A minibinder against an acidic helix of the quinol monooxygenase YgiN

A lone isoleucine lay near the middle of the site studied on the quinol monooxygenase YgiN from Microbacterium. Around it, the helical surface presented alanines, an arginine and a series of glutamates and aspartates. The binder was an 86-residue minibinder that met this surface with its second and third helices and the loop between them.

The target sequence was: MPPLTFIASYRVVPGHLEDIRALAIEYADLVEREEPRCRSLRLHFSDDGSRFVHLAEMRDSEAMESHLALVGAFIERSGDDLIAEHLIVIGEPGPRLQGALERNSAAGTTIAVFEPAGLGFDCLPALAG

The starting design was: DEELVKELEKFFDFLLSKDEEIFSEEQKKFIKKMKKIYEKVKDNEKRVKQLAELLAQQVKNYLKNNGKDDEEIFEGADYLYFLATQ

Nothing was measured in the laboratory, and every structure and outcome was a computed prediction. Each trial was made from, and compared with, the best design so far, called the parent. Edits always refer to binder residues.

The first trial, Q58R, probably lowered affinity for the target, according to the model. In the parent, Q58 on helix 3 rested against the target's E18. Although arginine could in principle pair with that glutamate, the variant could not be placed reliably, so no new contacts were available to explain the loss.

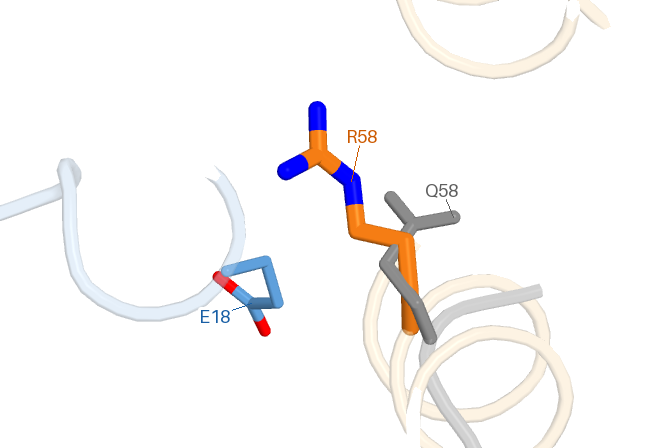
Q58R beside the target's E18, with the old side chain in gray, the new one in orange and the target residue in blue. The close-ups each come from a single predicted structure, whose polar contacts are dashed; the text goes by what most predictions agree on, which may be fewer bonds.

For predicted binding, I37K was very harmful. I37, on helix 2, had lain against the target's A22 and E26, and the lysine variant had no dependable binding mode. Alanine offers a charged group no partner, so losing nonpolar contact plausibly cost more than attraction to the glutamate could repay.

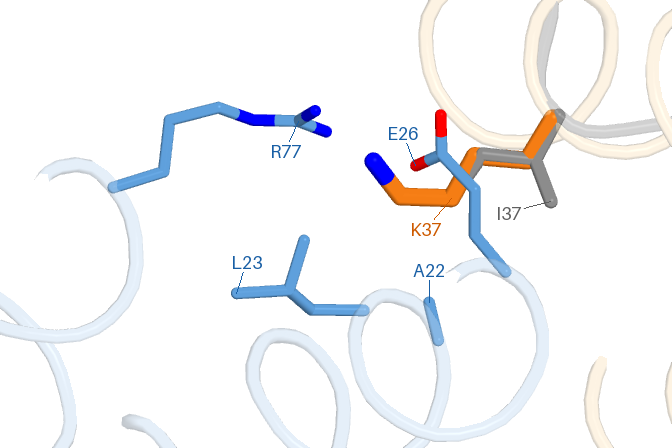
I37K laid onto the parent's pose, with target residues A22, L23, E26 and R77.

K33N/N44R/K46R yielded a binder expected to grip the target less firmly than the parent. Position 33 lost its salt bridge to the target's D19, while position 46 kept its own to the target's E32. In the loop, R44 replaced hydrogen bonds to the target's D29 and E32 with salt bridges, but also approached the target's positively charged R33. That repulsion or the lost D19 pairing may have outweighed the gains.

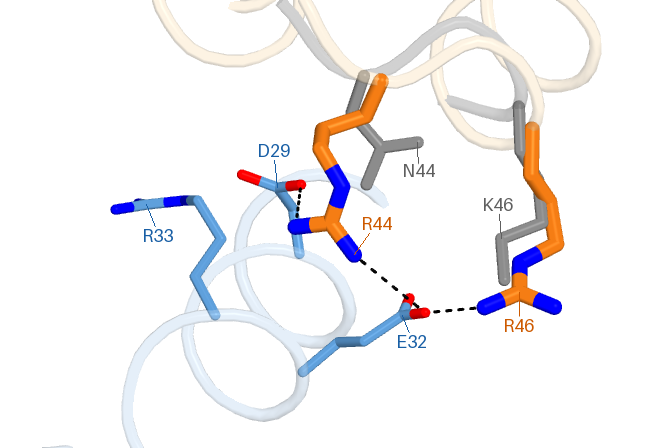
N44R and K46R with target residues D29, E32 and R33.

For F30Y/M34W/V41Q, computed binding was much lower. Along helix 2 of the parent, F30 met the target's E18, M34 grazed its A22 and V41 met its D29. Each replacement was larger, and the model found no convincing arrangement for the complex. Crowding was a possible cause, though no single edit could be blamed.

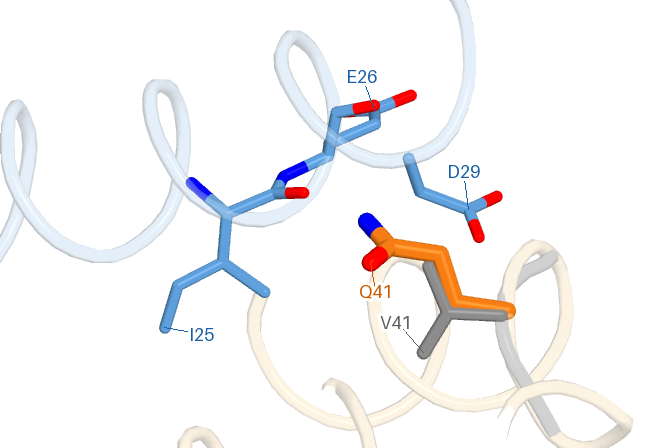
V41Q laid onto the parent's pose, with target residues I25, E26 and D29.

Owing to E26K, the modelled interaction was reinforced, and this variant became the parent. The binder's position 26, on helix 2, made no lasting target contact before or after. Replacing an acid with a base may have made the binder more complementary to the acidic site at a distance. Elsewhere, F30 gained contact with the target's A22, and L54 lost contact with the target's E18.

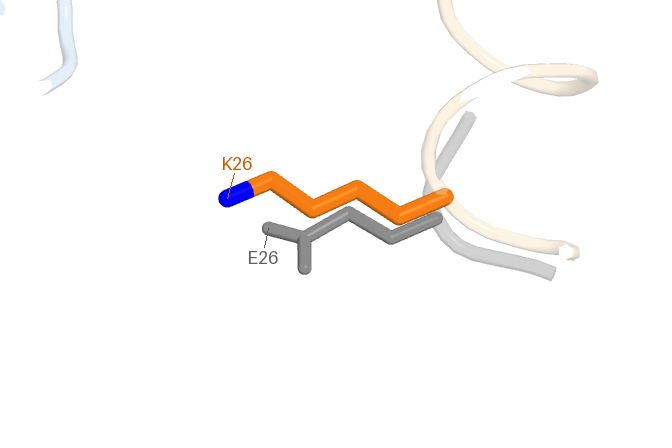
E26K on the binder, with no target residue close enough to be drawn.

According to the model, K46H/Q50W/Q58H probably reduced affinity sharply. On helix 3, K46 had formed a salt bridge with the target's E32, Q50 had covered its I25 and Q58 had touched its E18. The variant's placement was uncertain. A mostly neutral histidine would replace lysine's charge poorly, and tryptophan may have been too bulky, but these effects were not separated.

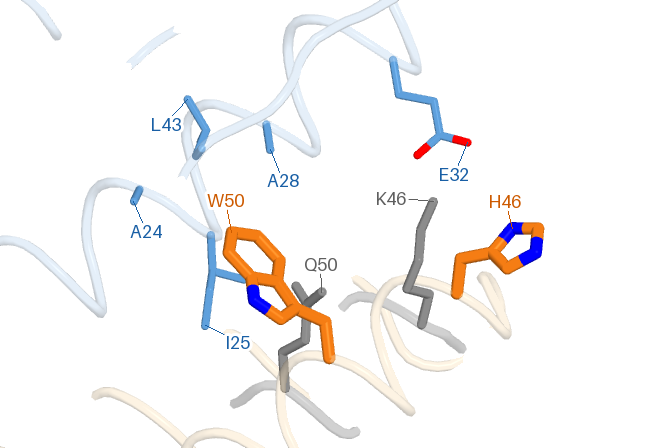
Q50W and K46H with target residues A24, I25, A28, E32 and L43.

I37T/L54Q was strongly detrimental to predicted binding. I37 and L54 had converged on the target's A22 from different helices, with L54 also lying along the target's R21. With both made polar, no reliable complex emerged, which suggested that this patch needed nonpolar cover.

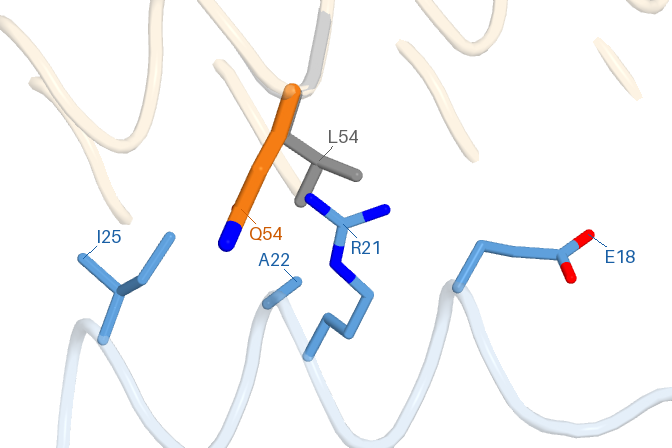
L54Q laid onto the parent's pose, with target residues E18, R21, A22 and I25.

V41N/N44H gave a binder predicted to hold the target less tightly than the parent. V41 had rested on the target's D29, and N44 had hydrogen-bonded to its D29 and E32. The variant docked differently, with N41 just brushing the target's P14 and H44 making no stable contact. The original pair may therefore have helped to fix the binder's position along the helix.

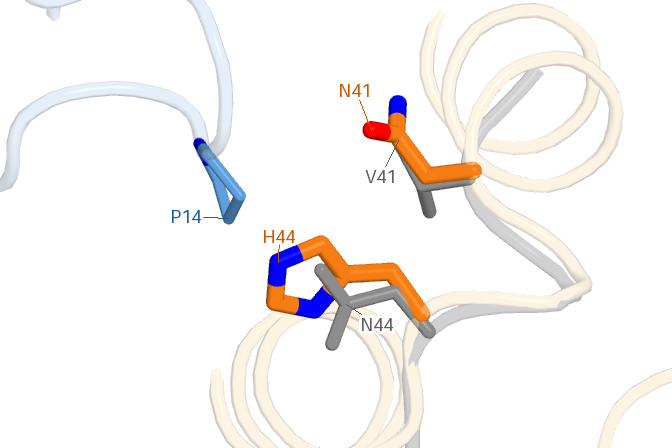
N44H and V41N with the target's P14, the parent being laid onto the new pose.

With F30Q, modelled binding was far lower. The ring of F30 had lain across the target's E18 and A22, whereas the glutamine variant could not be docked with confidence. A flexible, polar side chain presumably could not replace that broad nonpolar surface.

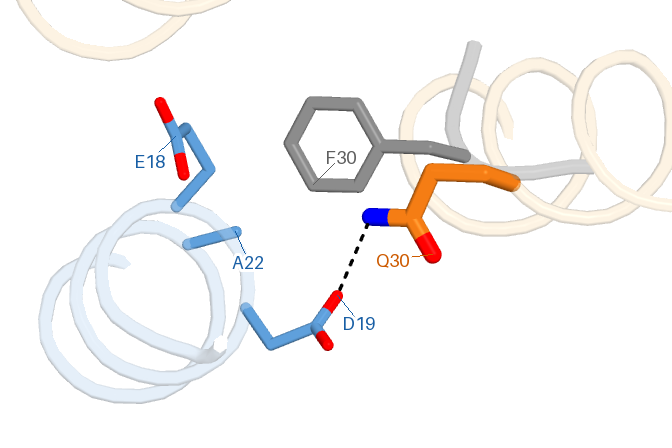
F30Q with target residues E18, D19 and A22.

As a result of K40Q/V41T, the predicted interaction was severely undermined. K40 had lain against the target's E26 and formed a salt bridge with it, while V41 met the target's D29. The edits removed the charge and exchanged a methyl group for a hydroxyl, leaving no well-defined complex. Either change could have been responsible.

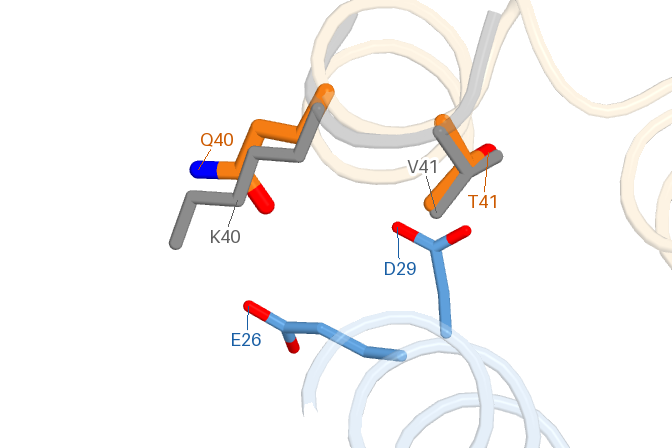
K40Q and V41T with target residues E26 and D29.

The model indicated that S17K/K46R probably raised affinity, and both edits were carried forward. Position 17, on helix 1, remained without a lasting target contact, and R46 did not steadily keep the salt bridge that K46 had made with the target's E32. Meanwhile F30 shifted from the target's A22 to its D19, and L54 regained the target's E18. These contacts did not clearly explain the gain, although the added positive charge may have helped.

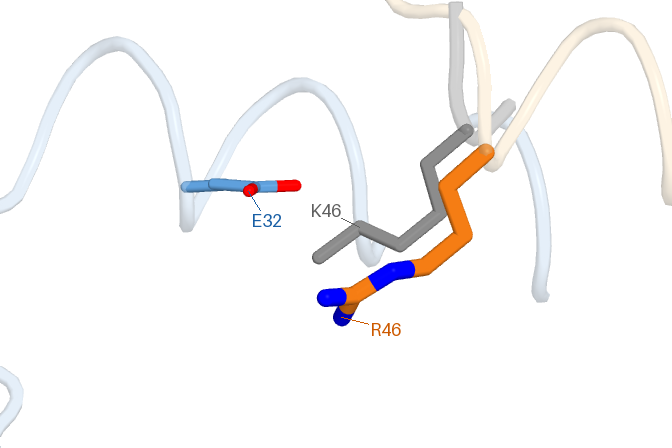
K46R with the target's E32.

For computed binding, R47Q/Q58H was highly damaging. R47 had stretched across the target's I25, A28 and D29 and paired with its E32, while Q58 met its E18. No trustworthy placement remained. Glutamine has neither the reach nor the charge of arginine, which offered a likely reason, but Q58H could also have contributed.

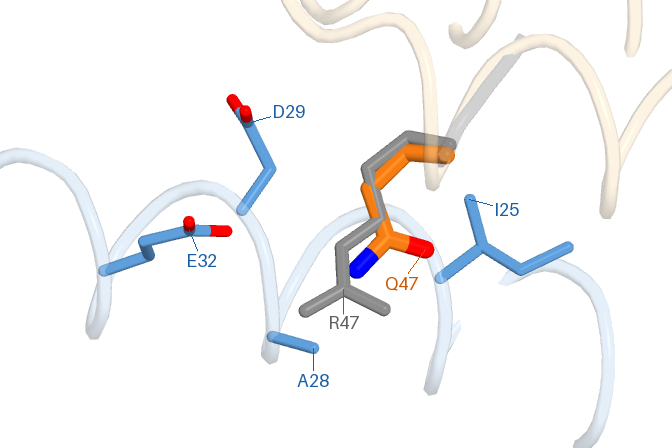
R47Q with target residues I25, A28, D29 and E32.

F30L produced a binder with a weaker predicted grip than the parent. Leucine still touched the target's E18 and D19, while L51 gained contact with the target's I25 and L54 lost the target's E18. Taken with the larger loss for F30Q, this suggested that nonpolar character preserved the contact and that the broader aromatic ring served it better.

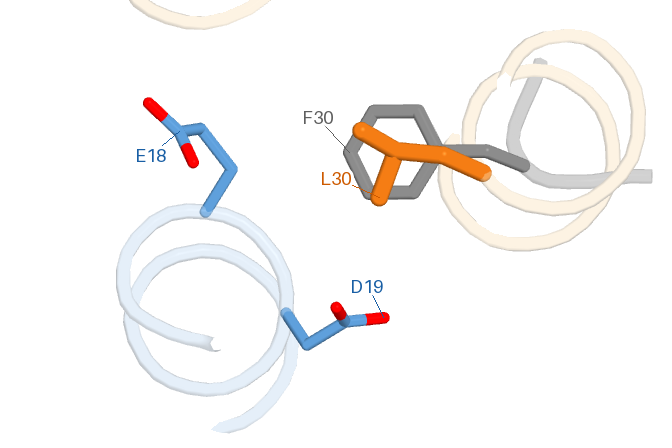
F30L with target residues E18 and D19.

For Q57R, predicted binding was lower. Q57, on helix 3, had hydrogen-bonded to the target's R21, and the edit placed a positive charge beside that arginine instead. Local repulsion probably outweighed any general benefit of a more basic binder.

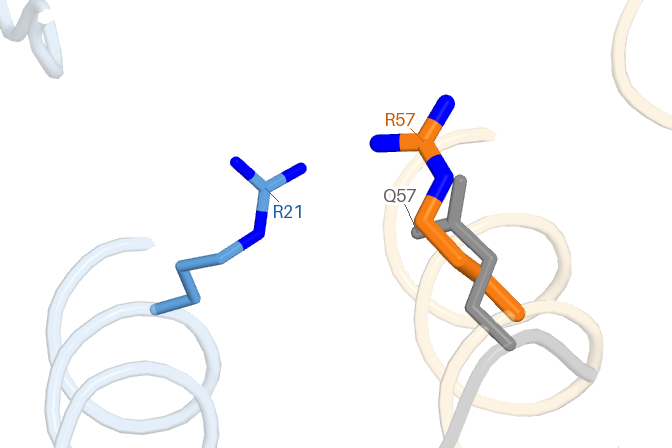
Q57R with the target's R21.

E45P left the modelled interaction essentially undisturbed, and the parent was retained. Neither side chain engaged the target steadily, although F30 lost its contact with the target's D19. Position 45 lay at the start of helix 3, where proline is generally easier to accommodate than in mid-helix.

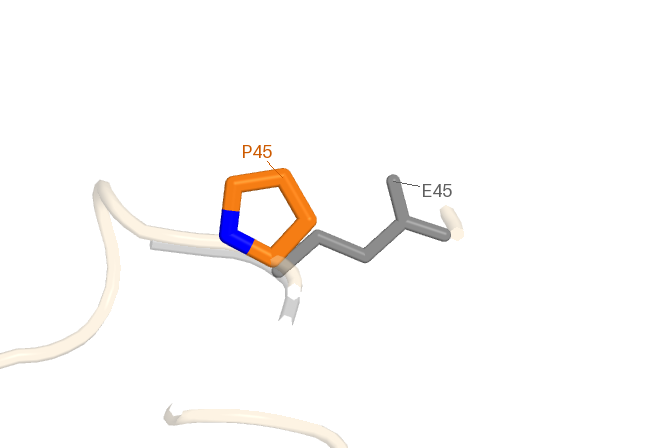
E45P, with no target residue close enough to be drawn.

By the model's estimate, N61H probably weakened affinity. N61, on helix 3, had only skimmed the target's E18, and histidine made no persistent contact. L54 also lost the target's E18, and F30 moved from the target's D19 to its A22. These small shifts did not establish a cause.

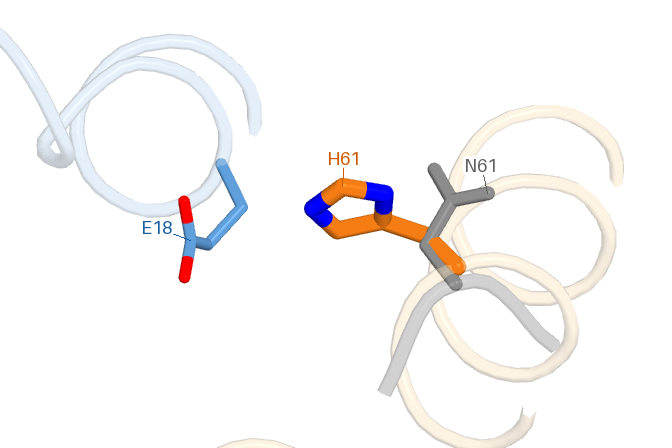
N61H with the target's E18.

I37V/L54I was very unfavorable for predicted binding. In the parent, I37 covered the target's A22 and E26, and L54 its E18, R21 and A22. Both replacements were nonpolar, yet the binder no longer settled into a credible position. Shape therefore seemed to matter at one or both positions, since valine is shorter than isoleucine and isoleucine branches nearer the backbone than leucine.

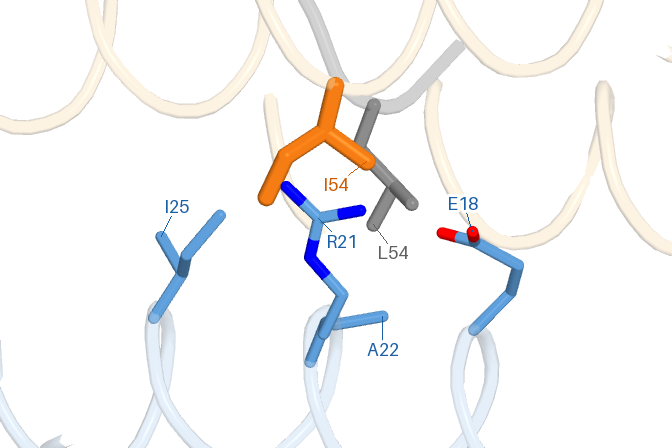
L54I with target residues E18, R21, A22 and I25.

M34L/Q58T/L63I yielded a binder predicted to grip the target more firmly than the parent, and the edits were kept. L34 lightly touched the target's A22, where M34 had made no steady contact. T58 preserved the contact with the target's E18, and position 63 stayed out of the interface. F30 regained the target's A22, although K33 lost its salt bridge to the target's D19 and K40 kept only its charge pairing with the target's E26. A better fit around the alanine may have helped, but no edit could be credited alone.

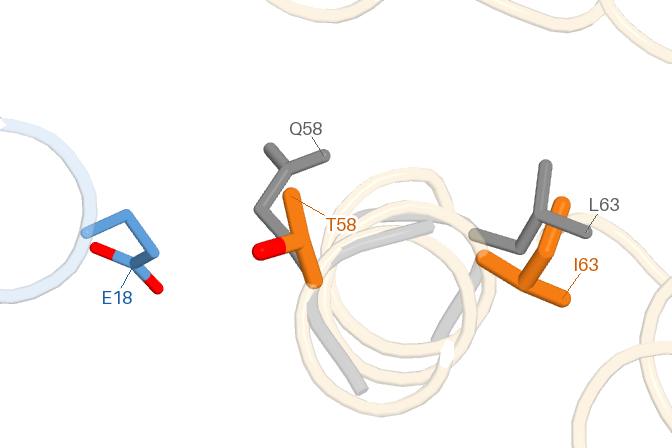
Q58T and L63I with the target's E18.

This variant, S17K/E26K/M34L/K46R/Q58T/L63I relative to the start, was the best design overall. It was predicted to bind far better than the starting design, through a confidently modelled interface in which R46 did form a salt bridge with the target's E32.

Its sequence was: DEELVKELEKFFDFLLKKDEEIFSEKQKKFIKKLKKIYEKVKDNERRVKQLAELLAQTVKNYIKNNGKDDEEIFEGADYLYFLATQ

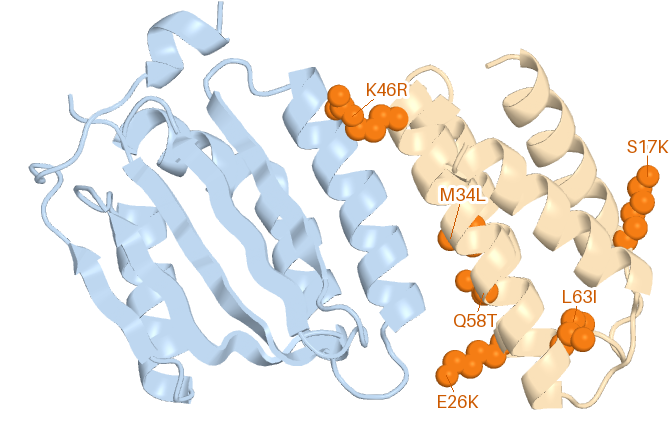
The final complex, with the target in pale blue, the binder in pale orange and the side chains that differ from the start as orange spheres.

Taken together, the predictions favored a closely fitted nonpolar patch around the target's A22, made of the binder's aromatic F30, I37 and L54. Around it they favored basic side chains opposite acids, with K40 facing the target's E26, and R46 and R47 facing its E32. R47 and Q50 covered the target's I25, V41 rested on its D29, and neutral amides supplied hydrogen bonds, N44 to the target's D29 and E32 and Q57 to its R21. At position 58, glutamine or threonine suited the target's E18. Several of these preferences rested on combined edits and were correspondingly less certain.

The predictions also appeared to favor added lysines outside the contact surface. They disfavored polar or reshaped side chains in the nonpolar patch, arginine at position 57 or 58, histidine at position 61, and the combinations that brought tryptophan or histidine into the interface or removed the charge of K40 or R47.